Interviewer: The target is acyl-CoA-binding protein, a small helical carrier of acyl-CoA esters, and the binder is a nanobody.

The target sequence: MTTFEEAAQKVKEFTKKPSNDELLSLYGLYKQGTDGDCNISEPWAVQVEAKAKYNAWNALKGTSKEDAKAKYVALYEQLATKYA

The starting nanobody: QVQLQESGGGLVQPGGSLRLSCAASGFSFWRYSMSWVRQAPGEGREWVSRITSILDSTYYADSVKGRFTIARDNVKNTLYLLMDSLKSDDTAVYYCARDKSDYDYSDEYDYWGQGTQVTVSS

Folding the sequences together gives this model.
Amino acid sequence: MTTFEEAAQKVKEFTKKPSNDELLSLYGLYKQGTDGDCNISEPWAVQVEAKAKYNAWNALKGTSKEDAKAKYVALYEQLATKYA
Amino acid sequence: QVQLQESGGGLVQPGGSLRLSCAASGFSFWRYSMSWVRQAPGEGREWVSRITSILDSTYYADSVKGRFTIARDNVKNTLYLLMDSLKSDDTAVYYCARDKSDYDYSDEYDYWGQGTQVTVSS
Repeated sequence: MTTFEEAAQKVKEFTKKPSNDELLSLYGLYKQGTDGDCNISEPWAVQVEAKAKYNAWNALKGTSKEDAKAKYVALYEQLATKYA
Repeated sequence: QVQLQESGGGLVQPGGSLRLSCAASGFSFWRYSMSWVRQAPGEGREWVSRITSILDSTYYADSVKGRFTIARDNVKNTLYLLMDSLKSDDTAVYYCARDKSDYDYSDEYDYWGQGTQVTVSS
């Protein structure tokens, strides 16, 4: 059984870069699982990647840390079949 | 161990072009935003350009915008800086730097290369 911490480490070891949407989903779930609800100011629109990261995290508002970690692990397991 | 090795520097005339390379090893290159930073003699380090990890968004200091192009190759684990229309003010040692993890939201750099000298002289 893969823990959240193990899954996060294994994502770093992927041999191929996941898609932008997959990476943003992993990012959002990671932040929600570790920090909880998004607590930063919305980035300026010209900061395209920062804005995308913010949106991915902020969309998970209300999800418990535990549920976000479980969803991260599930997403990792799905992606590992393609990118490990 | 994380290693960053720059190459491609040299002596060029004003208006000339150079392509710098930074070979990365010891870490998952695709996960990190990467930057070029330069240091002229007797000056502090000046940020030049950044490419982000997820979207490959590119950013440039005003002094190089329109003349320099940052690119990355995540298969070869290599960062590039294509420099066109070089001016004497571009003379500096150019460093490849790894941004701290994108998960940390830091604009700080945790690893640097040794640098490659670019000299633009008439």

Where is the site?

Designer: It spans several target helices and the loop from F14 to P18. The nanobody's CDR1 meets that loop and target K12, CDR2 lies by target K17, L23 and E49, and CDR3 reaches target Y27 and K53. Numbering is sequential along each chain, not an antibody scheme. All structures and binding outcomes here are computed, not measured. Each step edits the parent, the best design so far.

Interviewer: Does I54→E leave predicted binding unchanged?

Designer: No, it goes down. In CDR2, I54 nestles against target N20, L23, L24 and E49, with backbone hydrogen bonds to K17 and E49. The variant cannot be placed reliably, but a carboxylate probably suits neither the leucines nor the acidic E49.

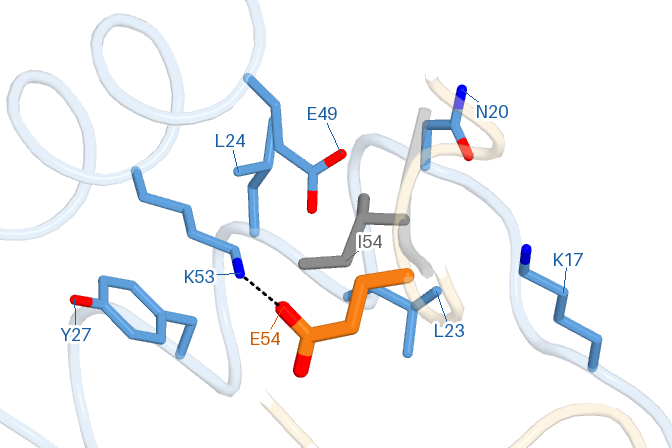
I54→E, with the old side chain gray, the new one orange, and target residues including L23, L24 and E49 blue. These views use one predicted model apiece and draw its polar contacts as dashes; the text counts only contacts that most of the models share.

Interviewer: Is the W30→M + L55→N variant expected to bind worse?

Designer: Yes, far worse. In CDR1, W30 hydrogen-bonds to the target's F14 backbone and lies against F14, K17, P18 and L23. In CDR2, L55 touches target N20, V48 and E49. The new contacts are uncertain, though losing hydrophobic surface at either position could matter.

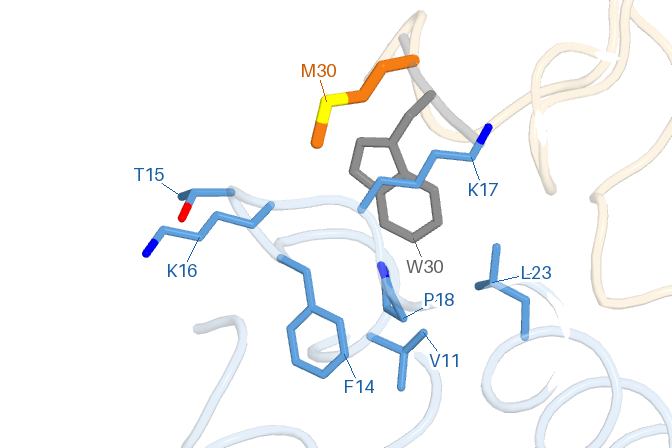
W30→M beside target F14, K17, P18 and L23.

Interviewer: What's the predicted effect of T52→N?

Designer: Negative. T52 in CDR2 touches and hydrogen-bonds to target E49. Asparagine also donates hydrogen bonds, and without a dependable structure for the variant, the loss stays unexplained.

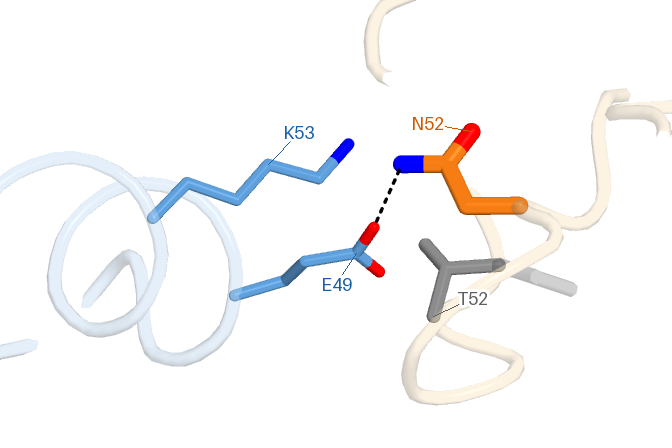
T52→N near target E49 and K53.

Interviewer: Does W30→I + I54→Y leave modelled binding unchanged?

Designer: No, it falls. The edits remove the indole against the target loop and put a larger ring by target L23. No convincing arrangement emerges, and either edit could be responsible.

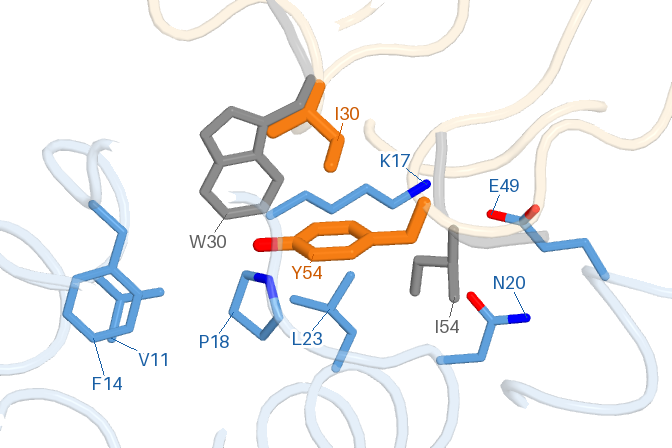
W30→I + I54→Y laid onto the parent's pose, near target F14, P18, L23 and E49.

Interviewer: Is S53→E + L55→S predicted to bind worse?

Designer: Yes, worse. In the parent's CDR2, S53 hydrogen-bonds to target E49 and L55 covers target V48. The variant's placement is unclear; charge repulsion and lost hydrophobic contact are both plausible causes.

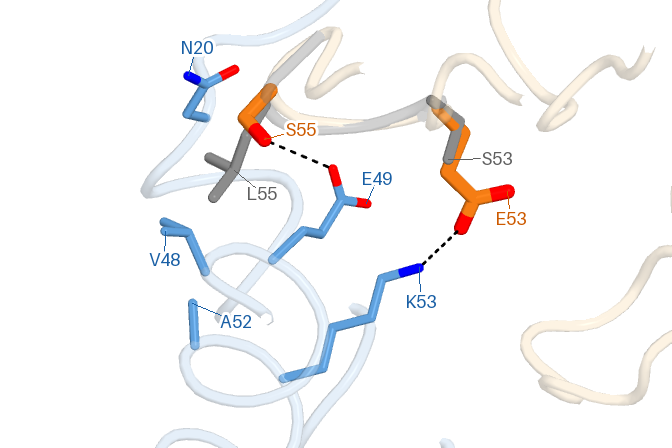
S53→E + L55→S near target N20, V48 and E49.

Interviewer: What's the computed effect of I54→R + D102→S?

Designer: Strongly negative. Arginine brings charge to where I54 meets the target's leucines, while serine cannot keep the salt bridge from D102, in CDR3, to target K53. Either might hurt, but the new contacts are unresolved.

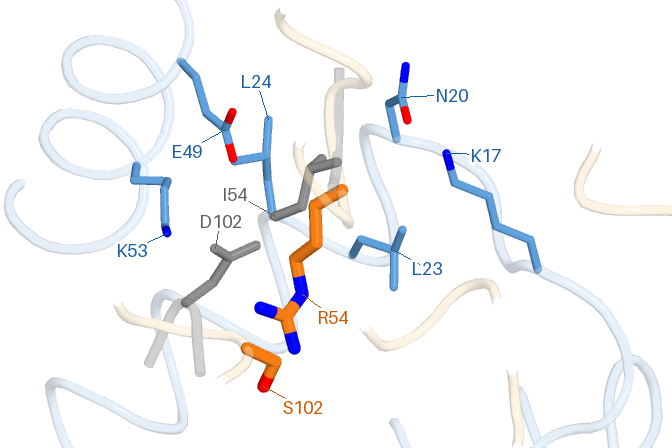
I54→R + D102→S with target L23, L24, E49 and K53.

Interviewer: Does S28→R + S57→T leave predicted binding where it is?

Designer: No, it goes up, and both edits are carried forward. In CDR1, S28 hydrogen-bonds to the target's K12 backbone; the longer R28 reaches the backbone of target E13 and rests against T15. In CDR2, position 57 goes from grazing target V48 to sitting against it. Either added contact may help, although binder Y103 loses touch with target Y27.

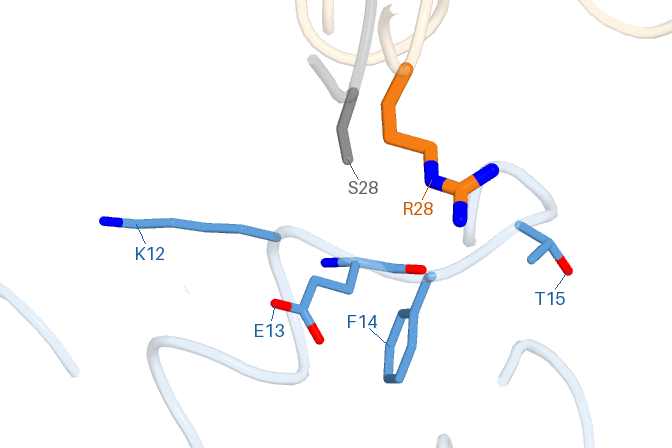
S28→R alongside target K12, E13 and T15.

Interviewer: Is the S53→D + D102→N variant expected to bind worse?

Designer: Yes, much worse, with no trustworthy placement. D102 only brushes target K53 in this parent, whereas S53 hydrogen-bonds to target E49. An acid beside E49 is again a suspect, though the edits are not separated.

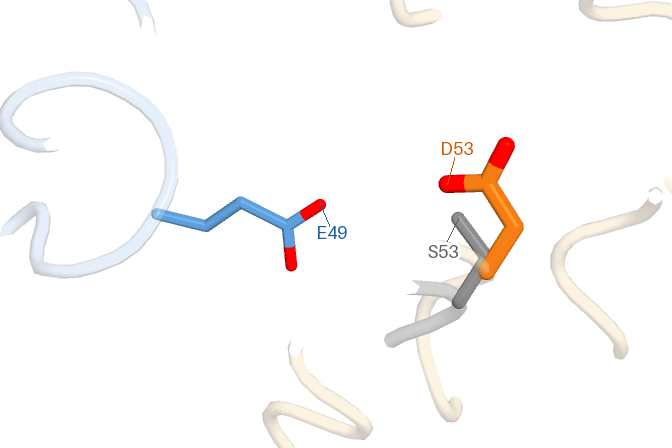
S53→D next to target E49.

Interviewer: How does S53→Y affect predicted binding?

Designer: Positively, so Y53 joins the parent. It keeps the backbone hydrogen bond to target K17 but gives up serine's bond to target E49, which binder T57 now engages. Binder I54 loses contact with target L23 and E49, so the contacts do not clearly explain the gain.

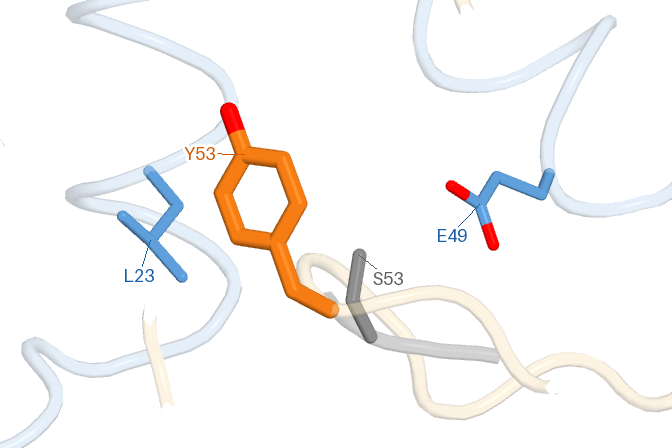
S53→Y with target L23 and E49.

Interviewer: Does R31→N leave computed binding unchanged?

Designer: No, it drops sharply. R31 in CDR1 lies against target K12 despite their like charges. The variant has no reliable pose, but arginine's long chain may supply contact that asparagine cannot.

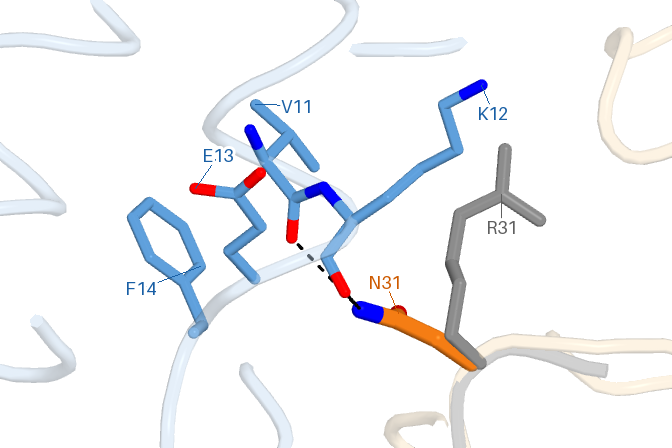
R31→N near target V11, K12 and E13.

Interviewer: Is S33→N + S101→D predicted to bind worse?

Designer: No, better, and both edits stay. In CDR3, S101 hardly reaches target K12, whereas D101 forms a salt bridge with it. Binder Y53 and I54 also settle against target L23. Position 33 in CDR1 makes no lasting contact before or after, so the charge pair is the likelier cause, though it is not isolated.

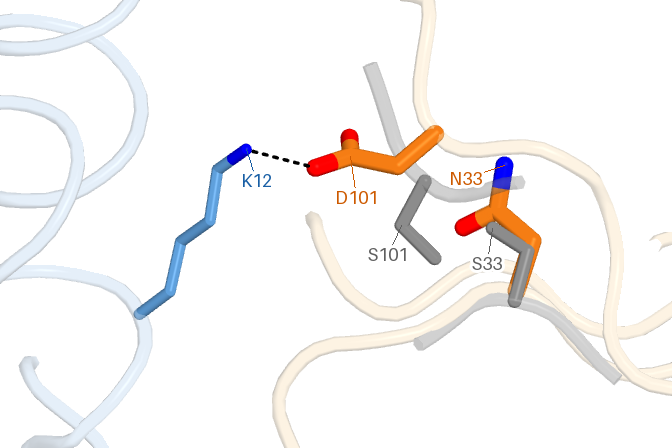
S33→N + S101→D with target K12.

Interviewer: What's the modelled effect of R28→S + L55→G?

Designer: Strongly negative. Serine trades arginine's salt bridge to target E13 and contact with T15 for a hydrogen bond to the target's K12 backbone. Glycine keeps the backbone bond to target N20 but has no side chain to cover V48 and E49. Both losses may contribute.

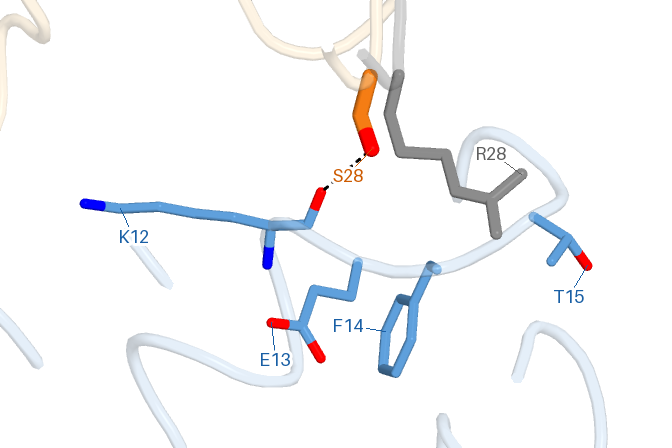
R28→S beside target K12, E13 and T15.

Interviewer: Does Y59→R + D101→K leave predicted binding unchanged?

Designer: No, it declines. Y59 in CDR2 hydrogen-bonds to target E49, and D101 pairs with target K12. Neither replacement holds a steady contact, and that target lysine would presumably repel K101.

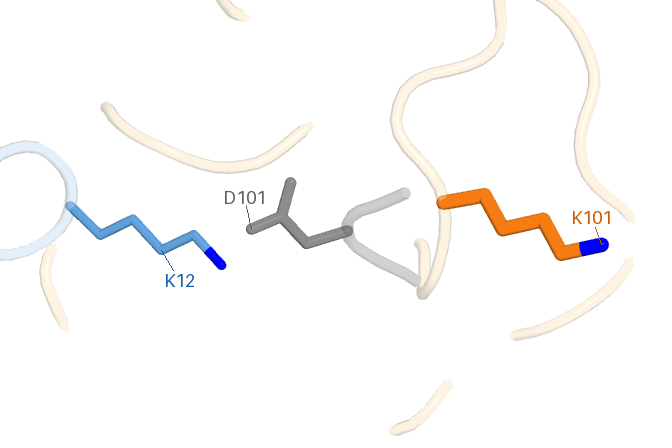
D101→K near target K12.

Interviewer: Is the Y53→N + Y103→W variant expected to bind worse?

Designer: Yes, far worse. N53 keeps the backbone bond to target K17 but loses target L23. In CDR3, W103 retains tyrosine's contacts with target Y27 and Y30 and adds L26. The lost ring at 53 may be costly, or the larger one at 103 may shift the interface.

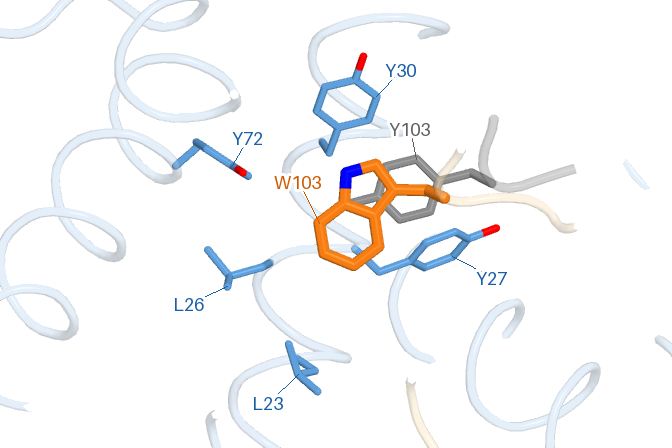
Y103→W among target L26, Y27 and Y30.

Interviewer: What's the predicted effect of R28→S + W30→F?

Designer: Negative. S28 bonds to the target's F14 backbone, but the salt bridge to target E13 is gone. F30 stays on the target loop, yet lacks tryptophan's hydrogen bond and its reach to target P18 and L23.

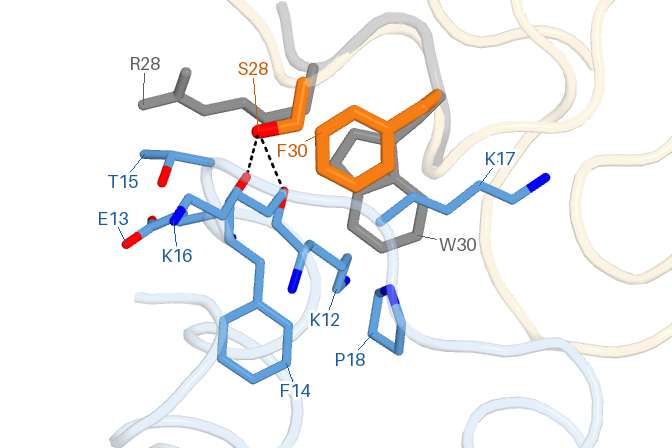
R28→S + W30→F along target E13, F14, K17 and P18.

Interviewer: Does W30→F alone leave modelled binding unchanged?

Designer: No, it falls steeply. Phenylalanine touches target T15, K16 and K17 but loses F14, P18 and L23, suggesting that the indole's size and NH donor matter. The contacts do not settle why the loss is milder alongside R28→S.

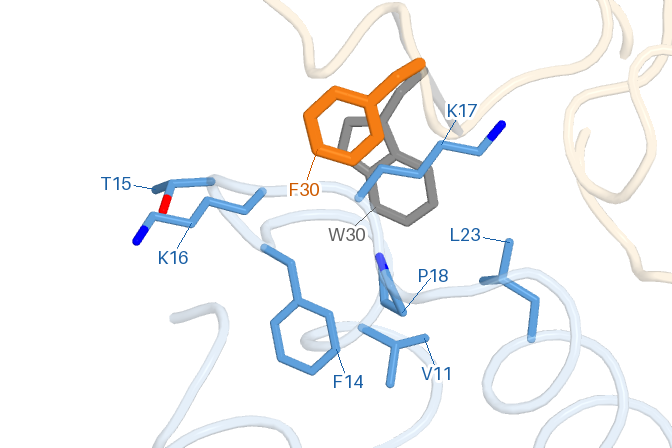
W30→F with target F14, K17, P18 and L23.

Interviewer: Is R28→I + Y103→N predicted to bind worse?

Designer: Yes, worse. I28 still touches target E13 but cannot form arginine's salt bridge or hydrogen bond. N103 has no stable contact where tyrosine meets target Y27 and Y30, a patch that probably prefers a ring. Either edit could account for the loss.

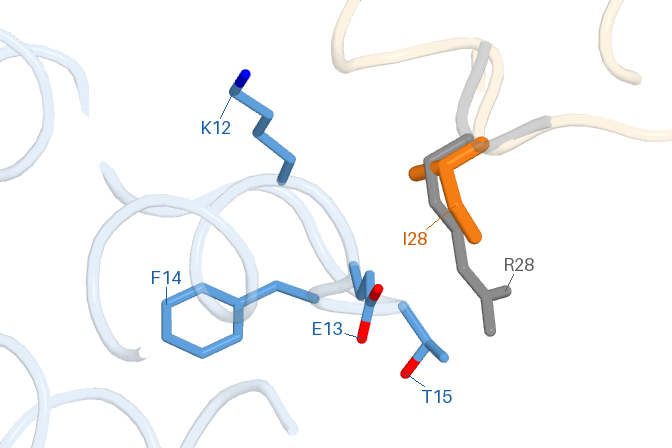
R28→I beside target E13 and T15.

Interviewer: What's the computed effect of T52→K?

Designer: Neutral, so the parent keeps threonine. Both residues lie against target E49, and lysine adds a salt bridge. The cost of stripping water from the charges and ordering a flexible chain may cancel that benefit.

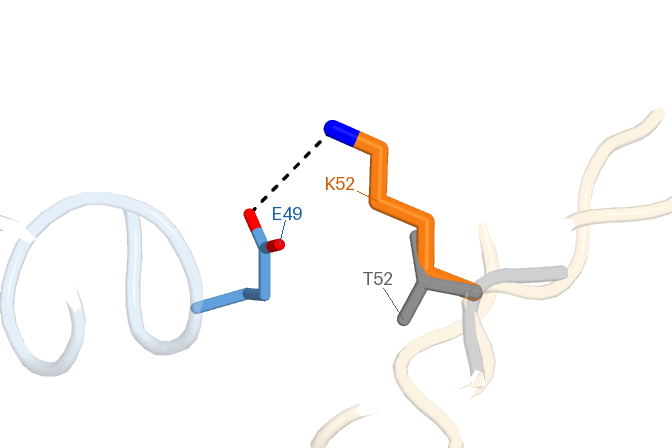
T52→K next to target E49.

Interviewer: Does Y53→S + Y105→P leave predicted binding unchanged?

Designer: No, it goes down a long way. S53 keeps the backbone bond to target K17 but leaves target L23. In CDR3, Y105 touches and hydrogen-bonds to target E49, whereas proline only skims target K53 and may also distort the loop. Their shares cannot be separated.

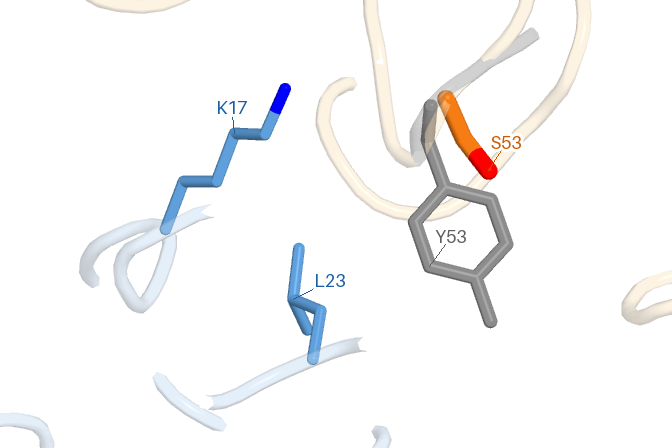
Y53→S near target K17 and L23.

Interviewer: Which design comes out best overall?

Designer: The one carrying S28→R + S33→N + S53→Y + S57→T + S101→D. It is predicted to bind far better than the start, with a confidently modelled interface.

Its sequence: QVQLQESGGGLVQPGGSLRLSCAASGFRFWRYNMSWVRQAPGEGREWVSRITYILDTTYYADSVKGRFTIARDNVKNTLYLLMDSLKSDDTAVYYCARDKDDYDYSDEYDYWGQGTQVTVSS

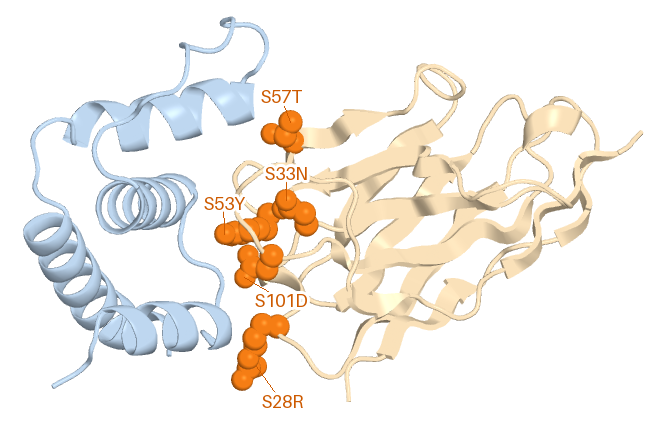
The whole final complex, with the target pale blue, the binder pale orange and side chains that differ from the start as orange spheres.

Interviewer: What does this target want from a binder?

Designer: The predictions favor a hydrophobic center with charge pairs around it. Single edits give the clearest support: tryptophan at binder position 30 against the target loop, arginine at 31 along target K12, tyrosine at 53, and isoleucine rather than an acid at 54, by target L23 and L24.

Paired edits suggest, less directly, that the binder needs L55 over target V48, Y103 against target Y27 and Y30, and Y59 and Y105 donating hydrogen bonds to target E49. They also favor binder R28 opposite target E13, and binder D101 opposite target K12.

The predictions argue against shrinking these side chains or placing acids at binder positions 53 and 54, near target E49. Charge alone is an unreliable guide: an added salt bridge at 52 brings no predicted gain, and replacing the like-charged R31 with asparagine brings a large predicted loss.